Client: The target is a carboxypeptidase regulatory-like domain-containing protein from Chitinibacteraceae, possibly just one domain of it, and my binder is a nanobody.

Target sequence: MTRFRKMGTYGALWLALAAPLFAADPAAQPNFVTGGVGDEELASLNAVKPQYNVRLLLTQKDGAYIAGVPVTIVDRKGATVLEAESKGPHLFVQLPDGSYRISATYEGKTLARSVSVKGNAARNVHFAW

Starting nanobody: EVQLVESGGGLVQAGGSLRLSCAASGFSLSGAIATWYRQAPGKEREWVAAILLLGSTYYADSVKGRFTISRDNSKNTVYLQMNSLKPEDTAVYYCNVFLLLVGRPLEDYWGQGTQVTVSS

Computed backbone of the complex, before any changes:
């Protein structure tokens, strides 16, 4: 009875459901880059920096760079638009226009900021622990 | 009103297990970063484990492989499964949440704590 009810529909429905879910959330995340450990990586980040309108810097209070920091970004409705771990002191992300809350958690301590994104204006956010 | 109530603490022999619960009310845990902390007498409070909005988990080195943080959004509850307990794990354990939902302050909330005592 499988094909008689909806010819081809199961195939299309299966493909649609499988494709987005198979991407396992990376397809739902915005374009982002992270790093900056060492001079080569930092230079590569600086070269692509203009392509991103939200730019995080993650440090200890004394300015020491840190990595391995979980970053979460939620939109105005509370939907999570990014959940990623930093690979260096920098994390750059391109977000559509809107209001966001950006959080970073280091050794259990969460810091957060509200950020408005409009057009190509860059938003620089520094979290220090 | 935001409330966090921890439970599941008690006295246990070394090598034993306990499961702590942190029941939340007044908000949804699906919109919060939840963290377990602990504080032994005369010591500074230290973080233990965290669970983020999409379920990513992070642990302090001292508990990796022995403790597991989890969340059940249908019960609005965060858990800490503590296995292979050691006397050094003796502390008051606190649940902490950081709410990210727009319209709420960007601040954390604490529970009252639950005592865990591990005897040798």
């Amino acid at each position: 009875m499988t094909r008689f009810r909806k010819m081809g529909t199961y195939g299309a429905l299966w493909l649609a459901l499988a494709a987005p879910l198979f991407a396992a959330d990376p397809a739902a995340q915005p374009n982002f880059v992270t790093g900056g450990v060492g001079d080569e990586e930092l230079a590569s980040l600086n070269a692509v920096k203009p392509q991103y309108n939200v730019r995080l810097l993650l440090t200890q209070k004394d300015g020491a760079y840190i990595a391995g920091v979980p970053v979460t970004i939620v939109d105005r409705k509370g939907a999570t638009v990014l959940e990623a771990e930093s690979k260096g002191p920098h994390l750059f992300v391109q977000l559509p226009d809107g209001s966001y809350r950006i959080s970073a958690t280091y050794e259990g301590k969460t810091l957060a900021r509200s950020v408005s994104v409009k057009g190509n204006a860059a938003r620089n956010v520094h979290f220090a622990w | 009103e935001v409330q966090l109530v921890e439970s599941g603490g008690g006295l246990v022999q070394a090598g034993g297990s306990l499961r702590l619960s942190c029941a939340a009310s007044g908000f949804s845990l699906s919109g919060a970063i939840a963290t377990w902390y602990r504080q032994a007498p005369g010591k500074e409070r230290e973080w233990v484990a965290a669970i983020l909005l999409l379920g990513s988990t992070y642990y302090a080195d001292s508990v990796k492989g022995r403790f597991t943080i989890s969340r059940d959004n249908s019960k609005n509850t965060v858990y800490l499964q503590m296995n292979s307990l050691k006397p050094e794990d003796t502390a008051v354990y606190y649940c902490n949440v950081f709410l990210l939902l727009v319209g709420r302050p960007l601040e954390d909330y604490w529970g009252q704590g639950t005592q865990v005592t591990v005897s040798s």

Where is the site?

Consultant: It covers the target's strands around P70 to V74, E83, R101 to T105 and T110 to S114, with the loops at R76 and G108. Numbering runs sequentially along each chain, without an antibody scheme. All structures and outcomes here are computed, not measured. Each variant is compared with the best design so far, the reference.

Client: Rank L106I against the reference: which binds more strongly?

Consultant: The reference, by prediction. In CDR3, L106 lies against the target's R101, A112 and R113. Isoleucine loses R113, although the binder's L100 picks up target R101. Branching nearer the backbone probably fits this surface less well.

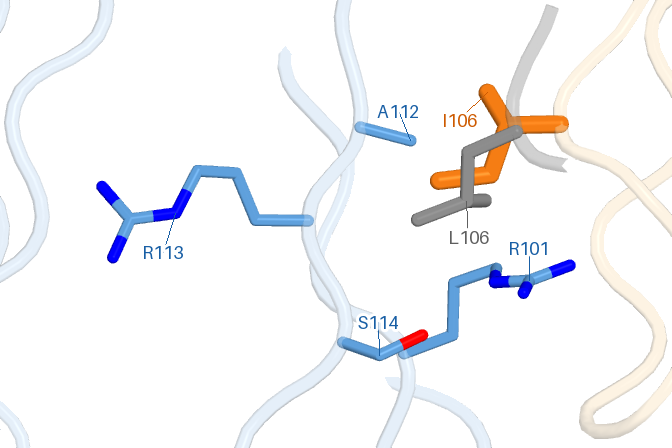
L106I beside target R101, A112 and R113, with the old side chain gray, the new one orange and target residues blue. These views use one predicted model apiece and draw its polar contacts as dashes; only those that persist from model to model count as bonds in the text.

Client: If L101T+L106R were built, would it beat the reference?

Consultant: Probably not; it should fall far short, and has no reliable pose. In the reference, CDR3's L101 makes a backbone hydrogen bond to target R101. Arginine at 106 could repel the target's arginines, but neither swap is isolated.

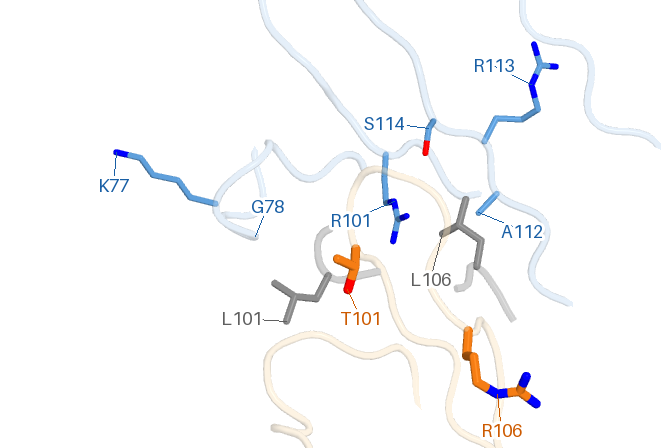
L101T+L106R overlaid on the reference pose, near target R101, A112 and R113.

Client: Does V102F+L106R count as a gain of binding?

Consultant: No, a predicted loss. V102, in CDR3, touches target R76 and R101, and phenylalanine extends to D75, S99 and Y100. But the binder's R106 finds no lasting partner, and its L101 and R104 lose their backbone bonds to target R101. A new salt bridge from binder E107 to that arginine apparently cannot compensate.

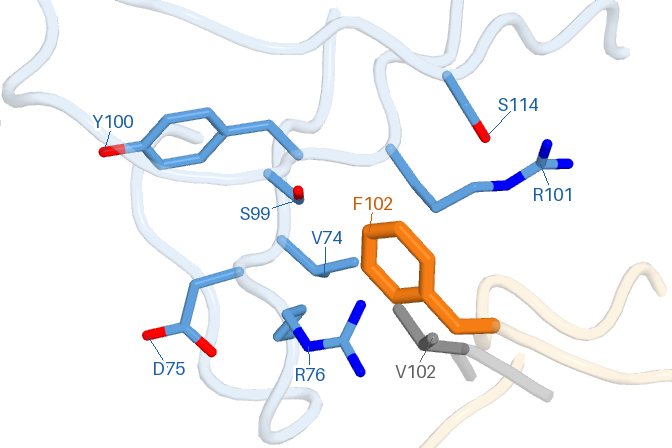
V102F among target D75, R76, S99, Y100 and R101.

Client: Would I33Q+L101Y strengthen the grip?

Consultant: No, the modelled grip is far weaker, with no dependable pose. I33, in CDR1, only grazes target S103, T105 and T110, while L101 bonds through its backbone. Those contacts don't explain so large a loss.

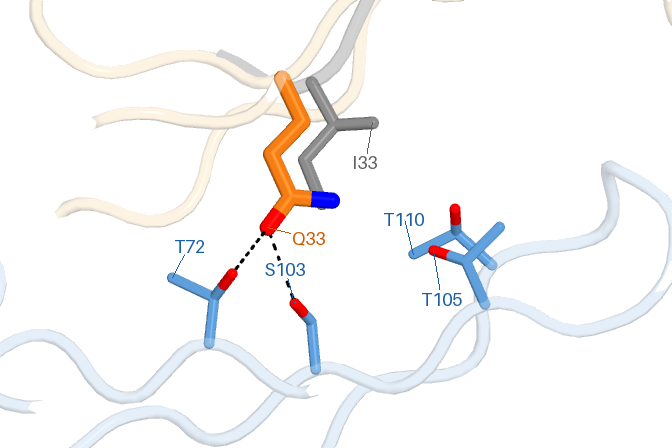
I33Q near target T72, S103, T105 and T110.

Client: How does L101F alone rank against the reference?

Consultant: The reference is predicted to bind more strongly. The backbone bond to target R101 survives, so the contacts show no cause. An aromatic ring may simply be awkward at this point in the loop.

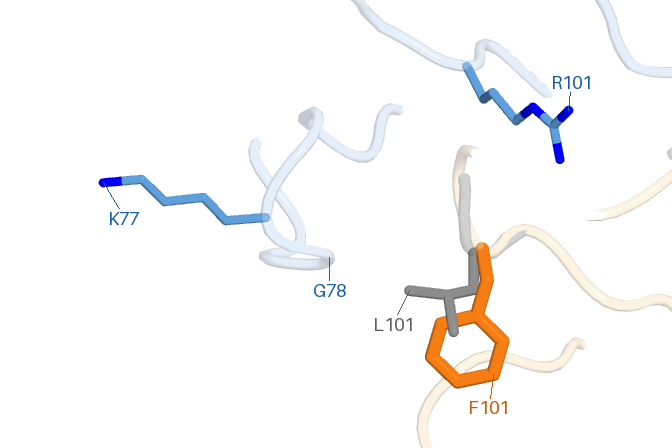
L101F near target K77, G78 and R101.

Client: Would Y58S beat the reference?

Consultant: Probably not; it is expected to fall far short. Y58, in CDR2, rests on target P70, and serine makes no stable contact. Aromatic rings pack well against proline, which likely makes this an anchor.

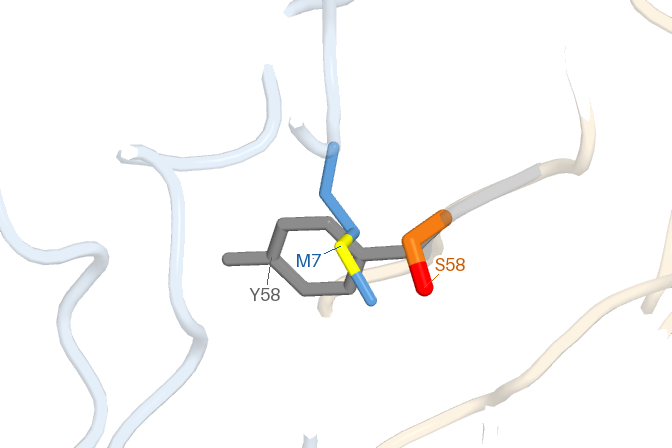
Y58S with target M7, the old binder overlaid on the new pose.

Client: Is G31R+L99P a gain-of-binding variant?

Consultant: Yes, it gains predicted binding and becomes the reference. G31 in CDR1 has no steady partner, whereas arginine reaches target G78. Position 99 in CDR3 makes no consistent contact either way, though proline might stiffen the loop. Either swap could be responsible.

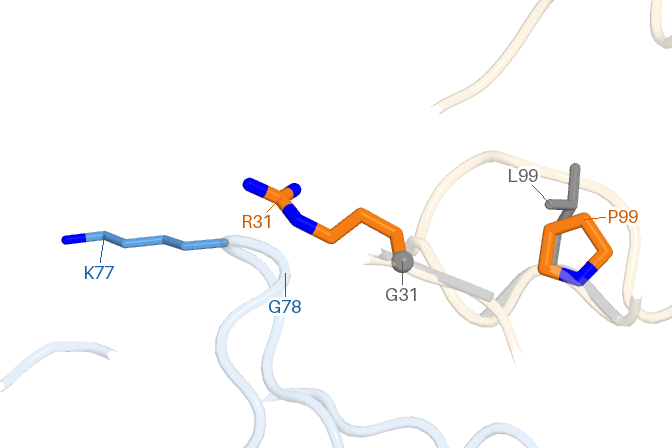
G31R+L99P with target K77 and G78.

Client: Would T35Y+L52K+R104W tighten the hold?

Consultant: No, the computed hold is much weaker, and no pose is trustworthy. In the reference, CDR1's T35 meets target G108, CDR2's L52 meets P70 and E83, and CDR3's R104 bonds through its backbone to R101. Added bulk or a buried charge could disrupt these contacts, but I can't separate the causes.

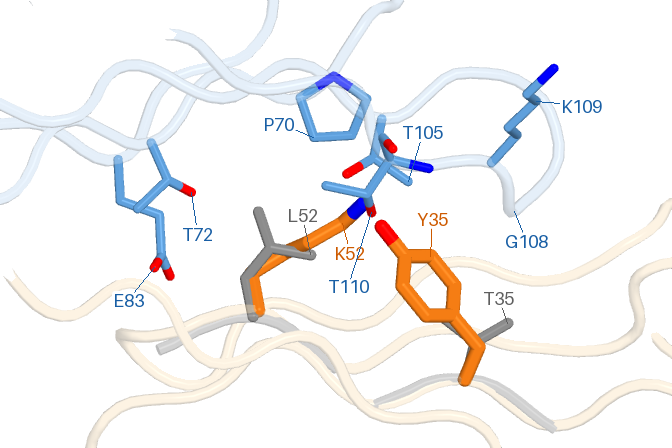
T35Y and L52K overlaid on the reference pose, near target P70, E83 and G108.

Client: Which binds more strongly, L54D+L100E or the reference?

Consultant: The reference, by a wide predicted margin; the variant has no convincing pose. CDR2's L54 packs against target T80 and E83, with a backbone bond to E83, and CDR3's L100 covers T72, V74 and S103. Aspartate may repel E83, and glutamate may be costly to bury on that uncharged patch.

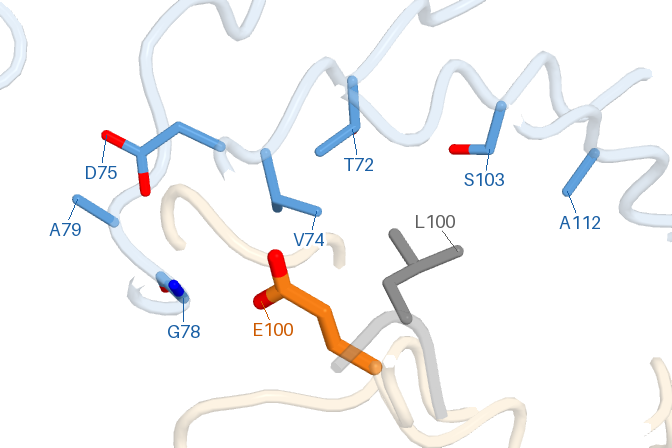
L100E overlaid on the reference pose, by target T72, V74 and S103.

Client: Would V102P outdo the reference?

Consultant: Most likely, yes, so it is carried forward. Proline keeps the contact with target R76 and trades R101 for G78. Its ring may hold CDR3 in a shape that suits this target loop.

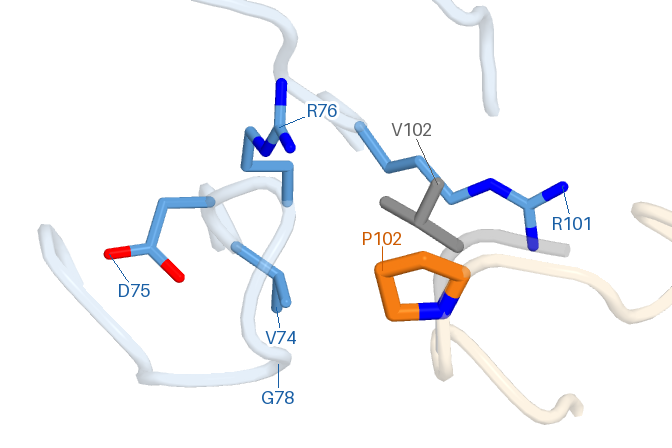
V102P beside target R76, G78 and R101.

Client: Should L52V+L54F be considered a gain?

Consultant: No, it loses heavily in the prediction and has no reliable pose. Both CDR2 leucines lie against target E83, and L54 also bonds to it through the backbone. Shortening one while enlarging the other may spoil that fit.

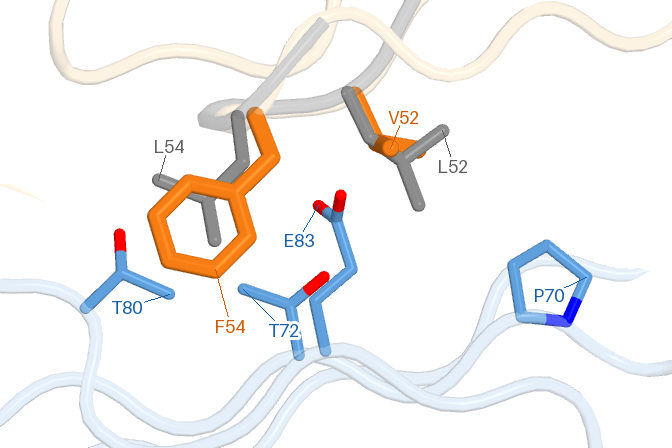
L52V+L54F near target P70, T72, T80 and E83.

Client: Would R31S+Y58W strengthen the grip?

Consultant: No, predicted binding stays roughly level, so the reference stands. Serine gives up R31's packing and hydrogen bond at target G78, while tryptophan keeps P70 and adds G68 and E85. The effects may cancel, or both may be small.

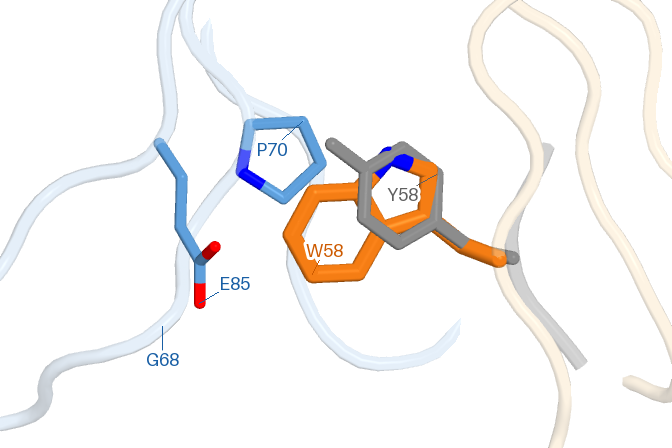
Y58W with target G68, P70 and E85.

Client: Where does L54F+L101Y+L106V rank?

Consultant: Far below the reference in predicted binding, without a credible pose. These leucines normally meet target T80 and E83, R101, and the patch around A112, respectively. L54F and L101Y each appear in earlier large losses, but never alone, so the cause stays open.

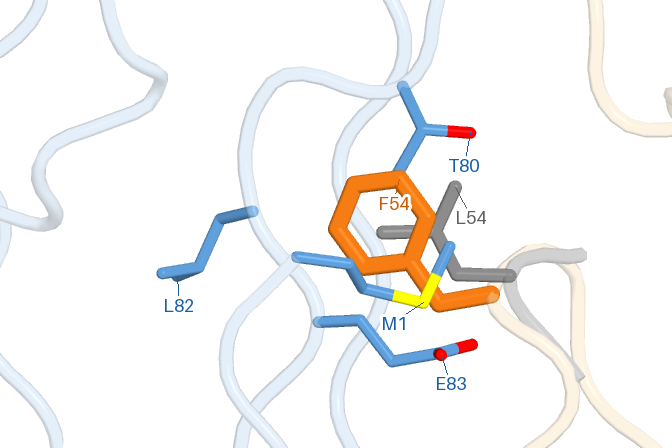
L54F near target T80, L82 and E83.

Client: If P102Y were built, would it beat the reference?

Consultant: Probably not; they'd be even, so proline stays. Tyrosine keeps target R76, leaves G78, adds D75, S99, Y100 and R101, and hydrogen-bonds to the backbone of that Y100. Meanwhile, the binder's R31 loses its bond to G78. The broader contact may only offset that loss and the loss of proline's rigidity.

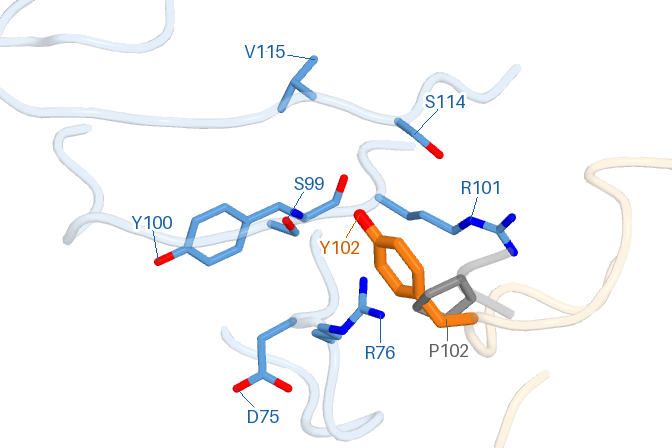
P102Y among target D75, R76, S99, Y100 and R101.

Client: Does Y58E+P102S gain binding?

Consultant: No, the predicted loss is large. Glutamate still touches target P70 but brings a negative charge close to E85. Serine merely brushes target R76 and R101, where proline sits against R76 and G78. Repulsion and poorer packing may both contribute.

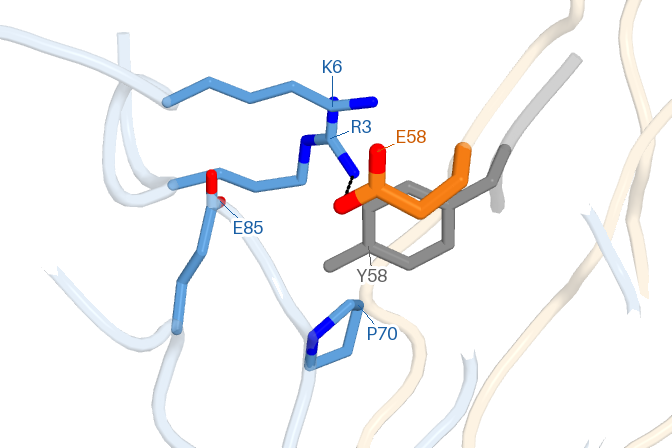
Y58E near target P70 and E85.

Client: Would A34S+L101D+R104Y strengthen the hold?

Consultant: Yes, the modelled hold is stronger, and this becomes the reference. Position 34 in CDR1 has no steady contact before or after. The binder's D101 and Y104 keep the backbone bonds to target R101, while its R31 loses the bond to G78. The contacts don't explain the gain. A more negative CDR3 may suit the target's basic R76, K77 and R101, but no swap can be credited alone.

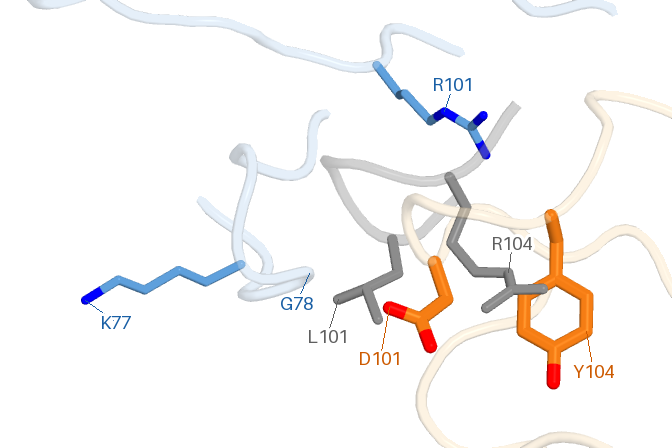
L101D and R104Y near target K77, G78 and R101.

Client: Rank L54R+L106D against the reference.

Consultant: The reference is predicted to be much stronger. R54 keeps target T80 and E83 and bonds to T80's backbone, but loses A24. D106 forms a salt bridge with target R101 and keeps A112, but loses R113. Elsewhere, the binder's Y37, Y58 and P105 gain contacts, while its R31 leaves target G78 and its S56 loses a backbone bond to E83. The new polar bonds seem a poor exchange for leucine packing.

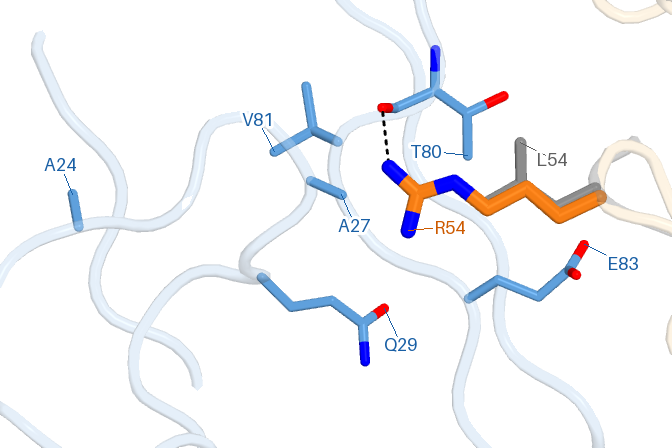
L54R near target A24, T80 and E83.

Client: Would Y58D beat the reference?

Consultant: Probably not; it is expected to fall far short. Aspartate scarcely reaches target P70, which tyrosine covers. As with serine, losing the ring is the likely cause.

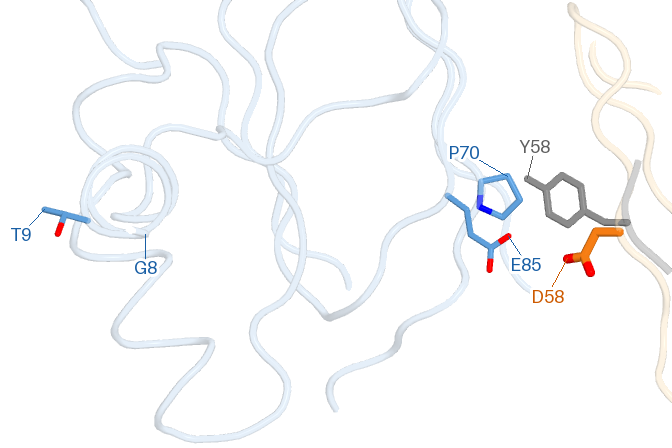
Y58D near target P70 and E85.

Client: Which design is best overall?

Consultant: The one carrying G31R+A34S+L99P+L101D+V102P+R104Y. It is predicted to bind far better than the start, with a confidently modelled interface.

Its sequence: EVQLVESGGGLVQAGGSLRLSCAASGFSLSRAISTWYRQAPGKEREWVAAILLLGSTYYADSVKGRFTISRDNSKNTVYLQMNSLKPEDTAVYYCNVFPLDPGYPLEDYWGQGTQVTVSS

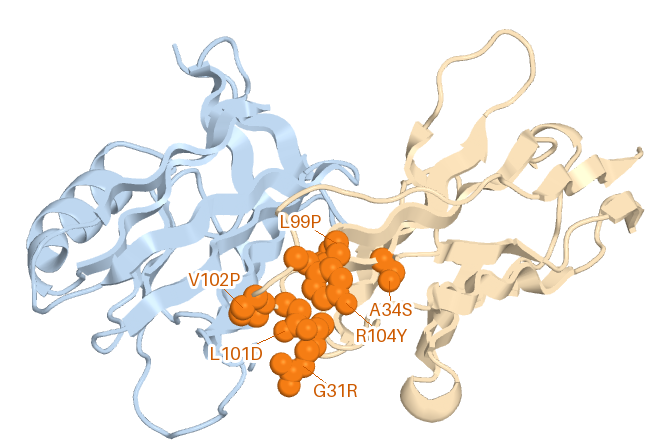
The whole final complex, with the target pale blue, the binder pale orange and side chains that differ from the start as orange spheres.

Client: What does this target want from a binder?

Consultant: The predictions favor an aromatic ring at binder position 58, over target P70, and leucine at 106, against R101, A112 and R113. They also favor keeping L52, L54 and L100, though those are only changed alongside other swaps. The binder's L53, L54 and S56 hydrogen-bond to target E83, and the backbone at 101 and 104 bonds to target R101. Unchanged throughout, framework Y37 and W47 meet the target's G108 loop, and CDR3's F98 covers its T110 and A112.

At binder position 102, proline is favored, with tyrosine about equal. The binder's R31, which ends up against target K77 and G78, and its S34, P99, D101 and Y104 have support only in combination. The predictions argue against small or acidic residues at 58, aromatics at 101, and trading the contacting leucines at 52, 54, 100 and 106 for charged or differently shaped side chains.